Q: The target is an SCP2 domain-containing protein, with this sequence: MTVQDPQLFIDAFRAALADAEFAALLKERDFSLQFVVTGAADAAFLLDSDGVHEGAPHPASLRLEVQAEALHLVLLGQLGVTQAIVARRLVVKGPVARLRSLADYLPVLGREYARLALAPAAS

The starting minibinder is: SLEARERRLLAQIAALSAQYRAPSRIKARIRAATGGRGRRARGALRHLNRIQQRLLRRVDVLFEILYRVDTAIRRANA

This is the structural model for those sequences.
């Protein structure tokens, strides 16, 4: 399925948080991500150690403004984060200190996203 | 100072990002004019891609330096 449904991102990120080690890491680091996704299906949601929350219920460590297609490609590893930033397909707002953490956590989120986005439809 | 170094690095990254975007506009014009077809068009697109890859590598290096400077600032303030 090539449609960038915001629910698919949310479902993947909730699946990643089901890993207690990942959730504990986010809690230890007090790390959270606000996603503002535009394009085919506009959405805003916030990822923290407690879950994925629709909207913006609290300030986040980083705010990611990104087109749905670009986020899809980044999570699949088909578009580099640096390339997305320099091309203005991904805008990151927040402290520089947290930007490196984004590079550490996006692959974890991307593995779950790939599992869901690329899963065979036949089962 | 570390803060001044951080500001210079951010400015350098912004400048290289702008340089990255200029070849993207040229590639779009080439594709519009030629459909991306033909030896000369493919050669030009490959050349512009190489320029952009060099710029991305430079930006990656600057981000790595930026992260180290930011870590040092945080440790100095702890």
């Amino acid at each position: 399925m090539t449609v960038q449904d915001p629910q698919l991102f949310i479902d993947a990120f909730r699946a990643a948080l089901a890993d207690a080690e990942f959730a504990a890491l986010l809690k230890e680091r007090d790390f959270s991500l606000q996603f503002v996704v535009t394009g085919a299906a506009d959405a805003a949601f916030l990822l923290d150690s407690d879950g994925v929350h629709e909207g913006a219920p609290h300030p986040a460590s980083l705010r990611l403004e990104v087109q749905a297609e670009a986020l899809h490609l980044v999570l699949l590893g088909q578009l580099g984060v640096t390339q997305a930033i320099v091309a203005r397909r991904l805008v990151v707002k927040g402290p520089v200190a947290r930007l490196r953490s984004l590079a550490d956590y996006l692959p974890v989120l991307g593995r779950e996203y790939a599992r869901l986005a690329l899963a065979p439809a036949a089962s | 100072s570390l803060e001044a170094r951080e500001r210079r690095l951010l400015a350098q990254i912004a400048a290289l990002s702008a340089q990255y975007r200029a070849p993207s506009r040229i590639k779009a014009r080439i594709r519009a004019a030629t459909g991306g077809r033909g030896r000369r068009a493919r050669g030009a697109l490959r050349h512009l891609n190489r320029i952009q890859q060099r710029l991305l590598r430079r930006v990656d290096v600057l981000f790595e330096i930026l992260y180290r400077v930011d870590t040092a600032i945080r440790r100095a303030n702890a």

A: All structures and outcomes here come from computation, not from experiment.

Q: In the first trial, is the binder with p.Leu56Phe + p.Arg74Tyr expected to keep, gain or lose binding?

A: It is likely to lose a great deal. In the starting design, our baseline, both residues sit on the binder's second helix, Leu56 against target Thr82 and Gln83, and Arg74 against target Ala97. The variant has no reliable pose, so crowding by the new rings is only a guess.

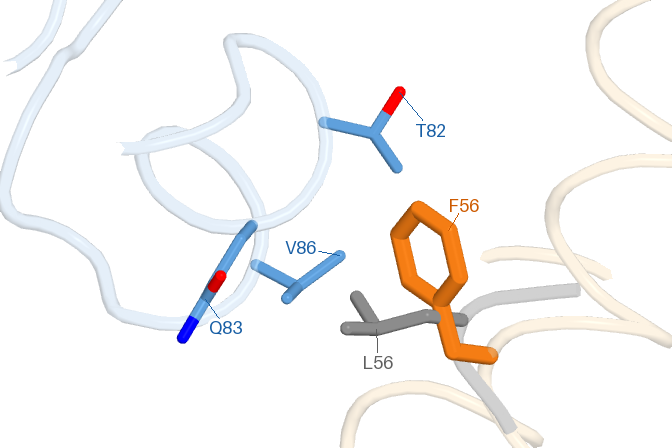
The p.Leu56Phe swap overlaid on the baseline pose near target Thr82, Gln83 and Val86, with the old side chain gray, the new one orange and target residues blue. Each close-up shows one of several predicted models, with close polar atoms joined by dashes; only those that persist from model to model count as bonds in the text.

Q: Sort p.Arg21Trp + p.Leu56Gln into a bin: stronger, weaker or unchanged.

A: Predicted to be much weaker. Arg21, on the first helix, hydrogen-bonds to the backbone of target Val86 and rests against target Arg88 despite their shared charge. Tryptophan may not reproduce that bond, and glutamine makes position 56 polar. No dependable placement emerges.

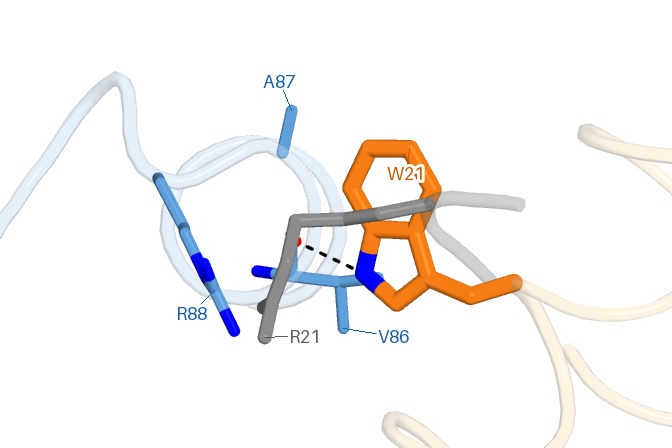
The p.Arg21Trp swap beside target Val86, Ala87 and Arg88.

Q: How does p.Arg21Lys + p.Leu56Ile compare with the baseline?

A: It is predicted to bind worse. Ile56 keeps leucine's contacts and adds target Val86, but Lys21 holds no steady contact, and binder Arg74 leaves target Ala97. Positive charge alone seems not to replace arginine's hydrogen-bonding group.

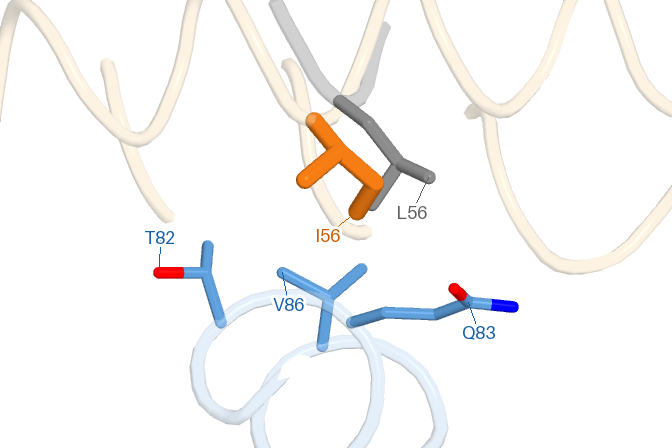
The p.Leu56Ile swap beside target Thr82, Gln83 and Val86.

Q: My colleague thinks p.Ser17Val + p.Arg74Met binds more poorly than the baseline. Is that so?

A: Yes, far more poorly, by prediction. Ser17, on the first helix, lies against target Val86. Branched valine may fit badly there, while methionine removes the charge beside target Ala97, but with no trustworthy pose the cause stays open.

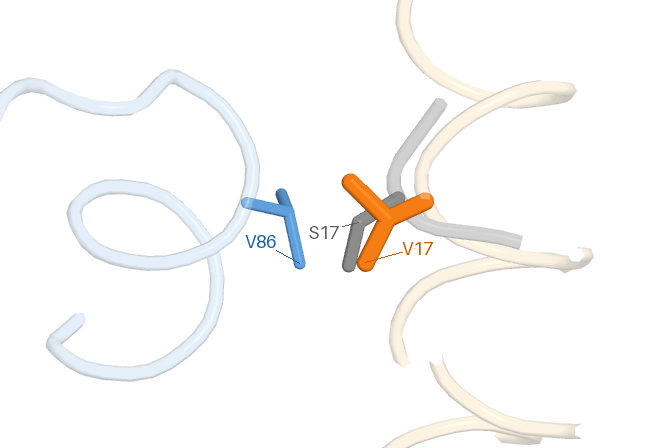
The p.Ser17Val swap beside target Val86.

Q: Pick the word for p.Leu10Asn + p.Asp60Ser: stronger or weaker?

A: Stronger, as modelled, and this becomes the baseline. Position 10, on the first helix, has no steady target contact before or after. Asp60, on the second, hydrogen-bonds to and packs against target Thr82, whereas serine only grazes it. Binder Arg74 also loses target Ala97. These contacts do not explain the gain.

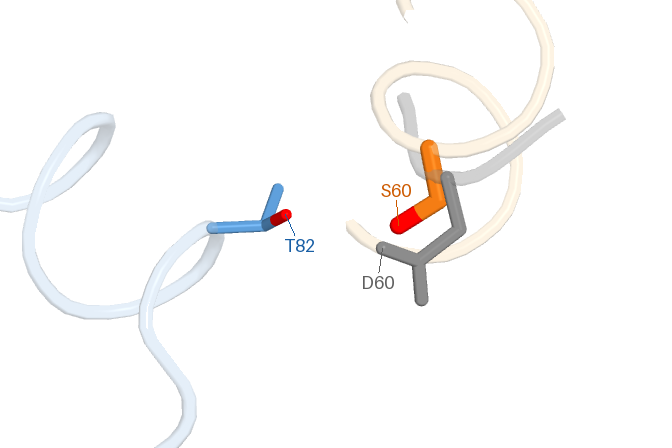
The p.Asp60Ser swap beside target Thr82.

Q: Should p.Leu56His + p.Asp70Gln keep, gain or lose binding?

A: A heavy loss is expected, with no settled pose. Asp70, on the second helix, only brushes target Val96 and Ala97 in this baseline. Trading Leu56's packing against target Thr82 and Gln83 for a polar ring therefore seems the likelier cause.

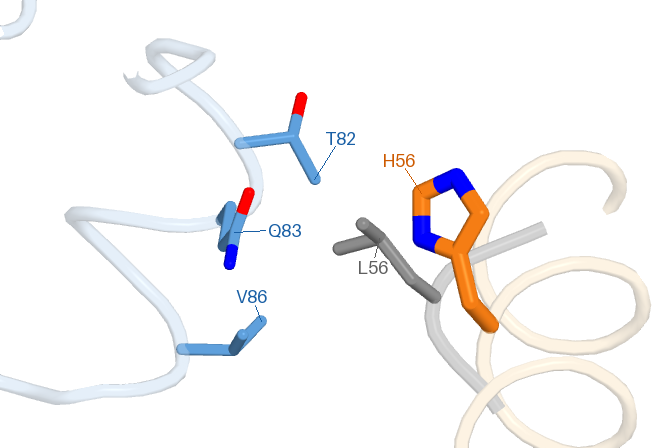
The p.Leu56His swap overlaid on the baseline pose near target Thr82, Gln83 and Val86.

Q: Which bin does p.Ser17Glu + p.Tyr67Glu belong in?

A: Much weaker, the prediction says. Tyr67, on the second helix, covers target Val96, Ala97 and Arg100. The variant cannot be placed reliably, perhaps because it removes that broad ring and puts negative charges near nonpolar surface, including target Val86.

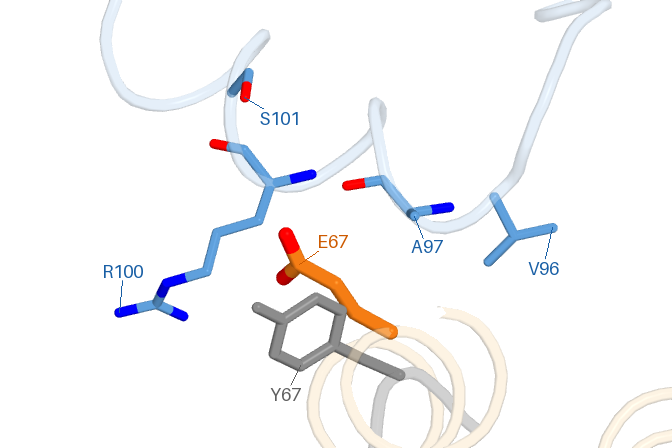
The p.Tyr67Glu swap beside target Val96, Ala97, Arg100 and Ser101.

Q: After p.Ser17Gln + p.Arg74Phe, how does the binder compare?

A: Its computed binding is far worse, and its position is uncertain. Arg74 now just skims target Pro95, so it has little contact to lose. Glutamine may be too long for Ser17's place against target Val86, though phenylalanine could also contribute.

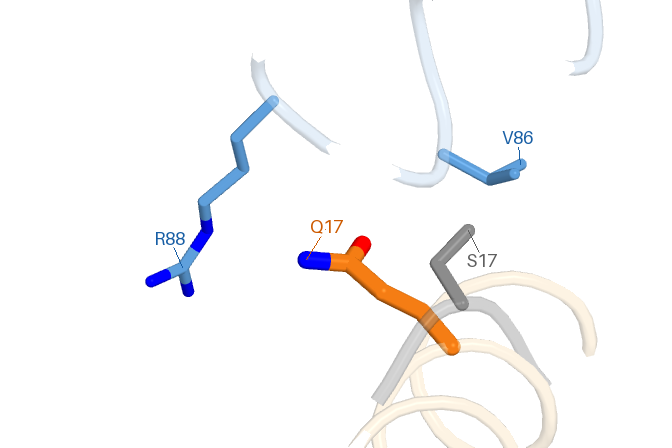
The p.Ser17Gln swap overlaid on the baseline pose near target Val86 and Arg88.

Q: Is my colleague right that p.Ser17Trp + p.Leu56His binds more poorly?

A: The prediction agrees, by a wide margin. Both swaps face the same target helix, position 17 at Val86 and position 56 at Thr82 and Gln83. Two rigid rings could disrupt that fit, but no credible pose shows how.

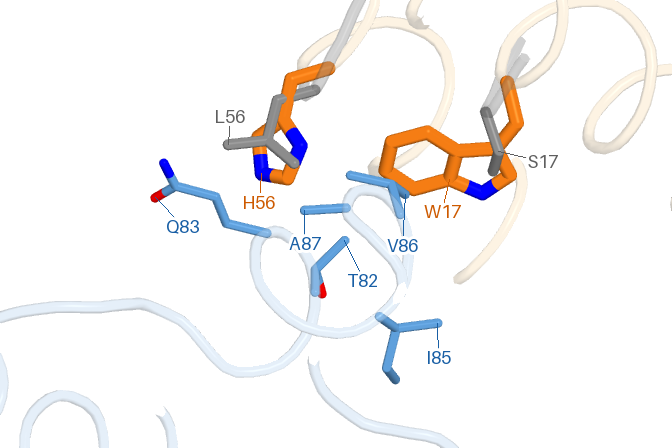
The p.Ser17Trp + p.Leu56His swaps overlaid on the baseline pose near target Thr82, Gln83, Ile85, Val86 and Ala87.

Q: Stronger or weaker for p.Leu56Ile + p.Val59Met?

A: Much weaker in the model, with no clear docking position. Val59, a helical turn from Leu56, touches target Val86. Both swaps stay hydrophobic, suggesting that shape matters. Ile56 kept its contacts in an earlier variant, which casts some suspicion on the longer methionine.

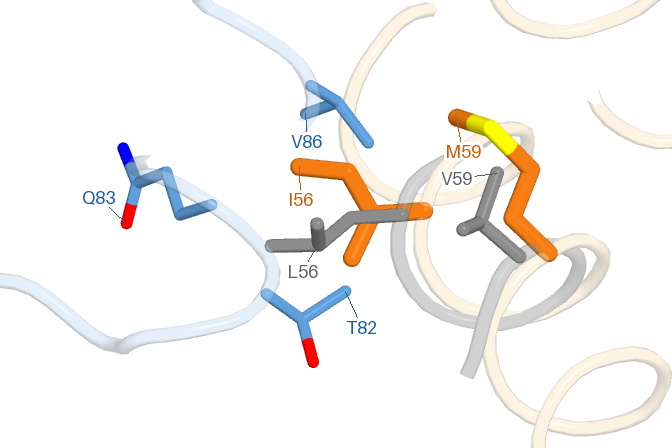
The p.Leu56Ile + p.Val59Met swaps overlaid on the baseline pose near target Thr82, Gln83 and Val86.

Q: Is p.Glu64Lys + p.Leu66Met expected to keep, gain or lose binding?

A: It is likely to lose binding. On the second helix, Glu64 forms a salt bridge with target Arg100, which the like-charged lysine hardly touches. Met66 keeps leucine's contact with target Val96, although binder Tyr67 loses its own. The broken charge pair is a plausible cause.

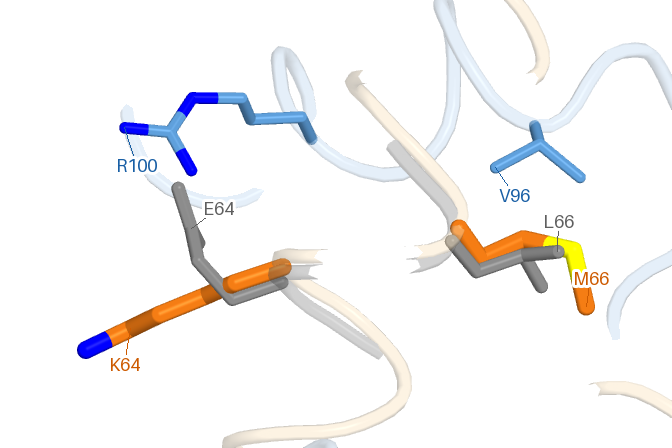
The p.Glu64Lys + p.Leu66Met swaps beside target Val96 and Arg100.

Q: How would you sort p.Tyr20Val + p.Phe63His?

A: As a far weaker predicted binder. Tyr20, on the first helix, hydrogen-bonds to target Gln83 and lies over target Val86 and Ala87. Phe63, on the second, meets target Thr82. Valine lacks tyrosine's reach and hydroxyl, and histidine is more polar than phenylalanine. Either could explain why no firm pose appears.

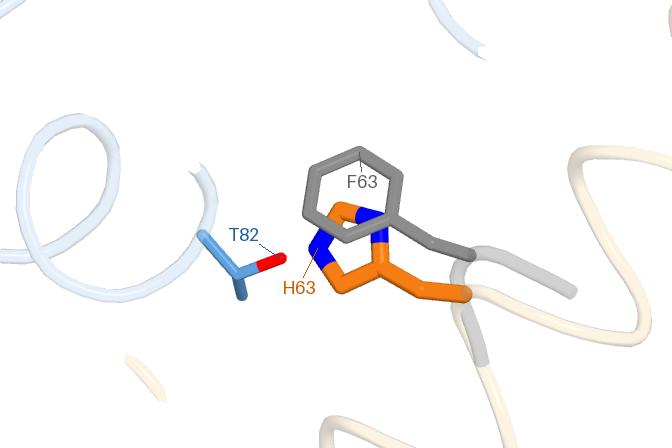
The p.Phe63His swap overlaid on the baseline pose near target Thr82.

Q: Where does p.Arg21His + p.Leu56Asp stand against the baseline?

A: Far below it in predicted binding, without a reliable placement. Histidine is probably too short for Arg21's bond to the target Val86 backbone and its packing on target Ala87 and Arg88. Aspartate puts a charge where leucine offers target Thr82 and Gln83 a nonpolar surface.

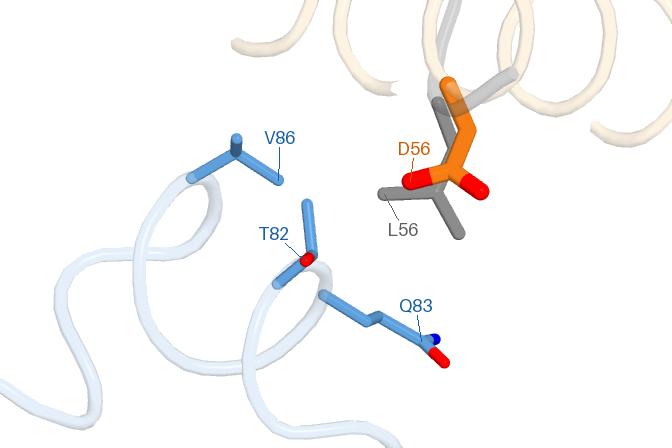
The p.Leu56Asp swap overlaid on the baseline pose near target Thr82, Gln83 and Val86.

Q: My colleague expects poorer binding from p.Tyr20Gln + p.Leu66Tyr. Do you agree?

A: Yes, it is modelled as much poorer. Glutamine could hydrogen-bond to target Gln83 but has no ring to cover target Val86 and Ala87. Tyrosine may be too bulky for Leu66's spot against target Val96. The pose is too uncertain to check either idea.

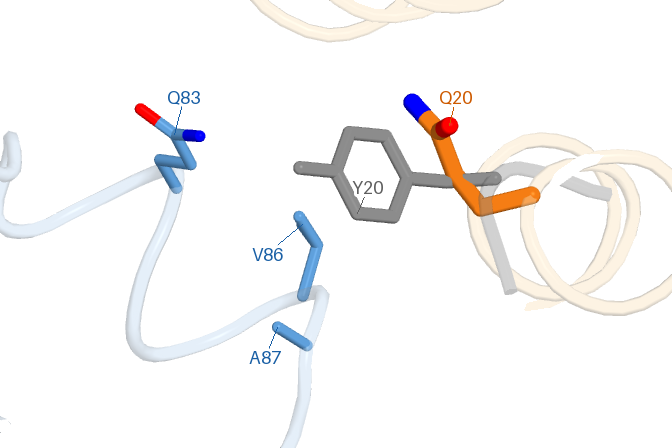
The p.Tyr20Gln swap overlaid on the baseline pose near target Gln83, Val86 and Ala87.

Q: Which word fits p.Arg21Pro + p.Leu66Val, stronger or weaker?

A: Weaker, and greatly so by prediction, with no convincing pose. Proline cannot make arginine's bond to the target Val86 backbone and may distort the first helix. The shorter valine may fall short of target Val96.

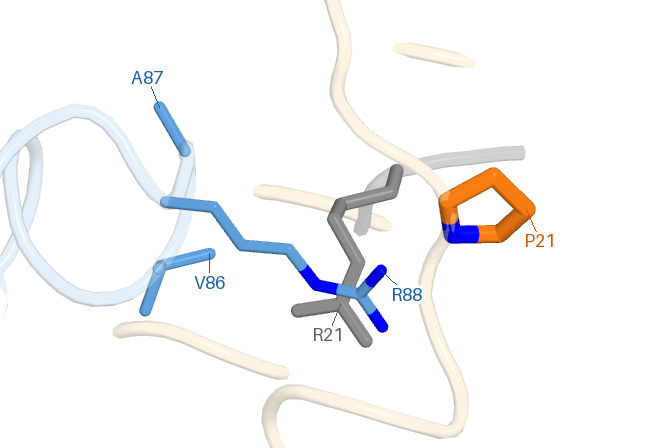
The p.Arg21Pro swap beside target Val86, Ala87 and Arg88.

Q: Would p.Ser17Ala + p.Arg21Lys keep, gain or lose binding?

A: A large loss is predicted. Ala17 scarcely reaches target Val86. Lys21 gives up arginine's backbone bond and packing, yet remains near the like charge of target Arg88. Binder Ser60 gains a hydrogen bond to target Thr82, and Glu64 gains packing on target Arg100, apparently too little to compensate.

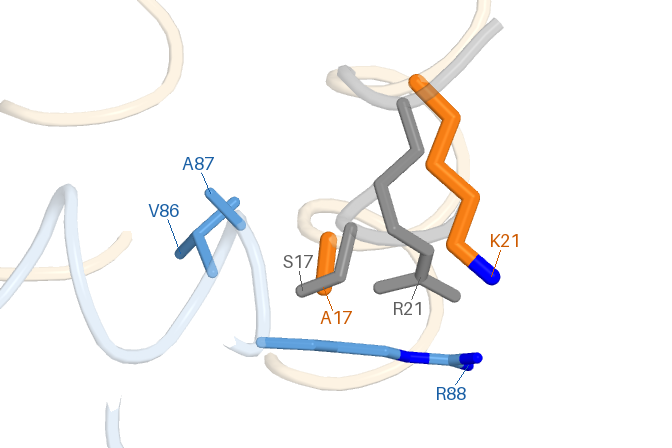
The p.Ser17Ala + p.Arg21Lys swaps beside target Val86, Ala87 and Arg88.

Q: Which bin takes p.Ser17Val + p.Leu56Pro?

A: The weaker one, by a large computed margin. Valine again replaces serine against target Val86, while proline removes leucine's reach toward target Thr82 and Gln83 and could kink the second helix. The complex is too uncertain to show new contacts.

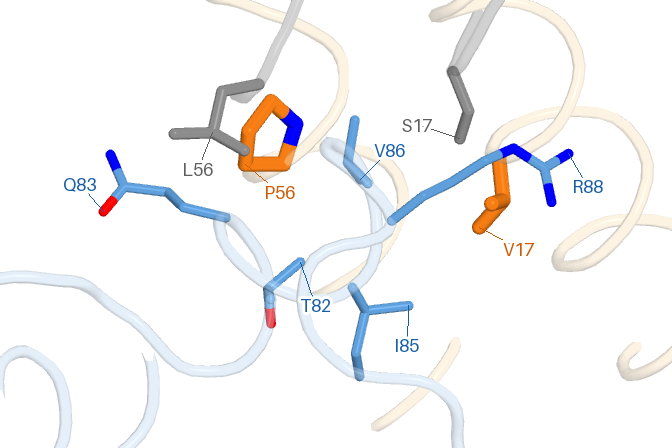
The p.Ser17Val + p.Leu56Pro swaps near target Thr82, Gln83, Ile85, Val86 and Arg88.

Q: Following p.Pro23Ala + p.Ser60Asp, how does the binder compare with the baseline?

A: It is predicted to bind better, and both swaps are kept. Asp60 restores the hydrogen bond and packing with target Thr82 that serine largely lacks. Neither residue at position 23 contacts the target steadily, but alanine may stabilize the first helix. The pairing leaves each swap's share unknown.

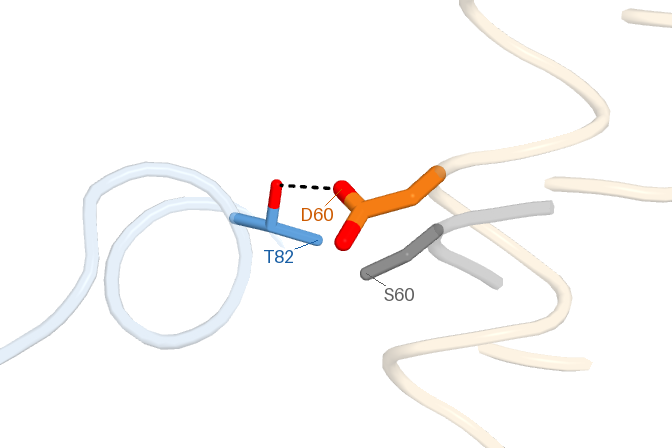
The p.Ser60Asp swap beside target Thr82.

Q: Which design is best overall?

A: That one, with a confidently modelled interface and far better predicted binding than the start: SLEARERRLNAQIAALSAQYRAASRIKARIRAATGGRGRRARGALRHLNRIQQRLLRRVDVLFEILYRVDTAIRRANA

With Asp60 restored, only p.Leu10Asn + p.Pro23Ala remain. Neither position has steady target contact, so their benefit is presumably indirect.

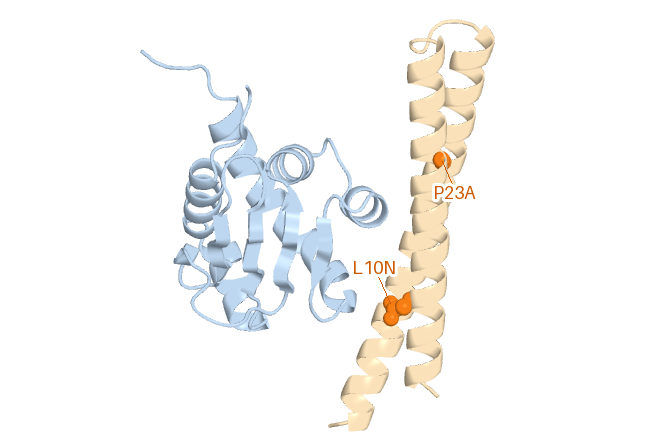
The whole final complex, with the target pale blue, the binder pale orange and side chains that differ from the start as orange spheres.

Q: What does this target want from a binder?

A: Around target Thr82 to Arg88, the predictions favor a small serine at binder position 17, tyrosine at 20 for ring packing and a hydrogen bond, and arginine at 21 to reach the target backbone. Leu56 and Val59 supply compact nonpolar packing. Asp60 hydrogen-bonds to target Thr82, though serine there also appears in an improved design.

Around target Val96 to Arg100, they favor an acidic Glu64 for the salt bridge, a medium-sized hydrophobic Leu66 and an aromatic Tyr67.

Every trial pairs two swaps, so single-position lessons are inferences. Still, the predictions argue against bulk at 17, polar or ring-shaped replacements at 56, removing the aromatic rings, a positive charge at 64 and prolines in the helices. Even lysine for Arg21 fares poorly. They favor preserving these contacts and seeking gains away from the interface.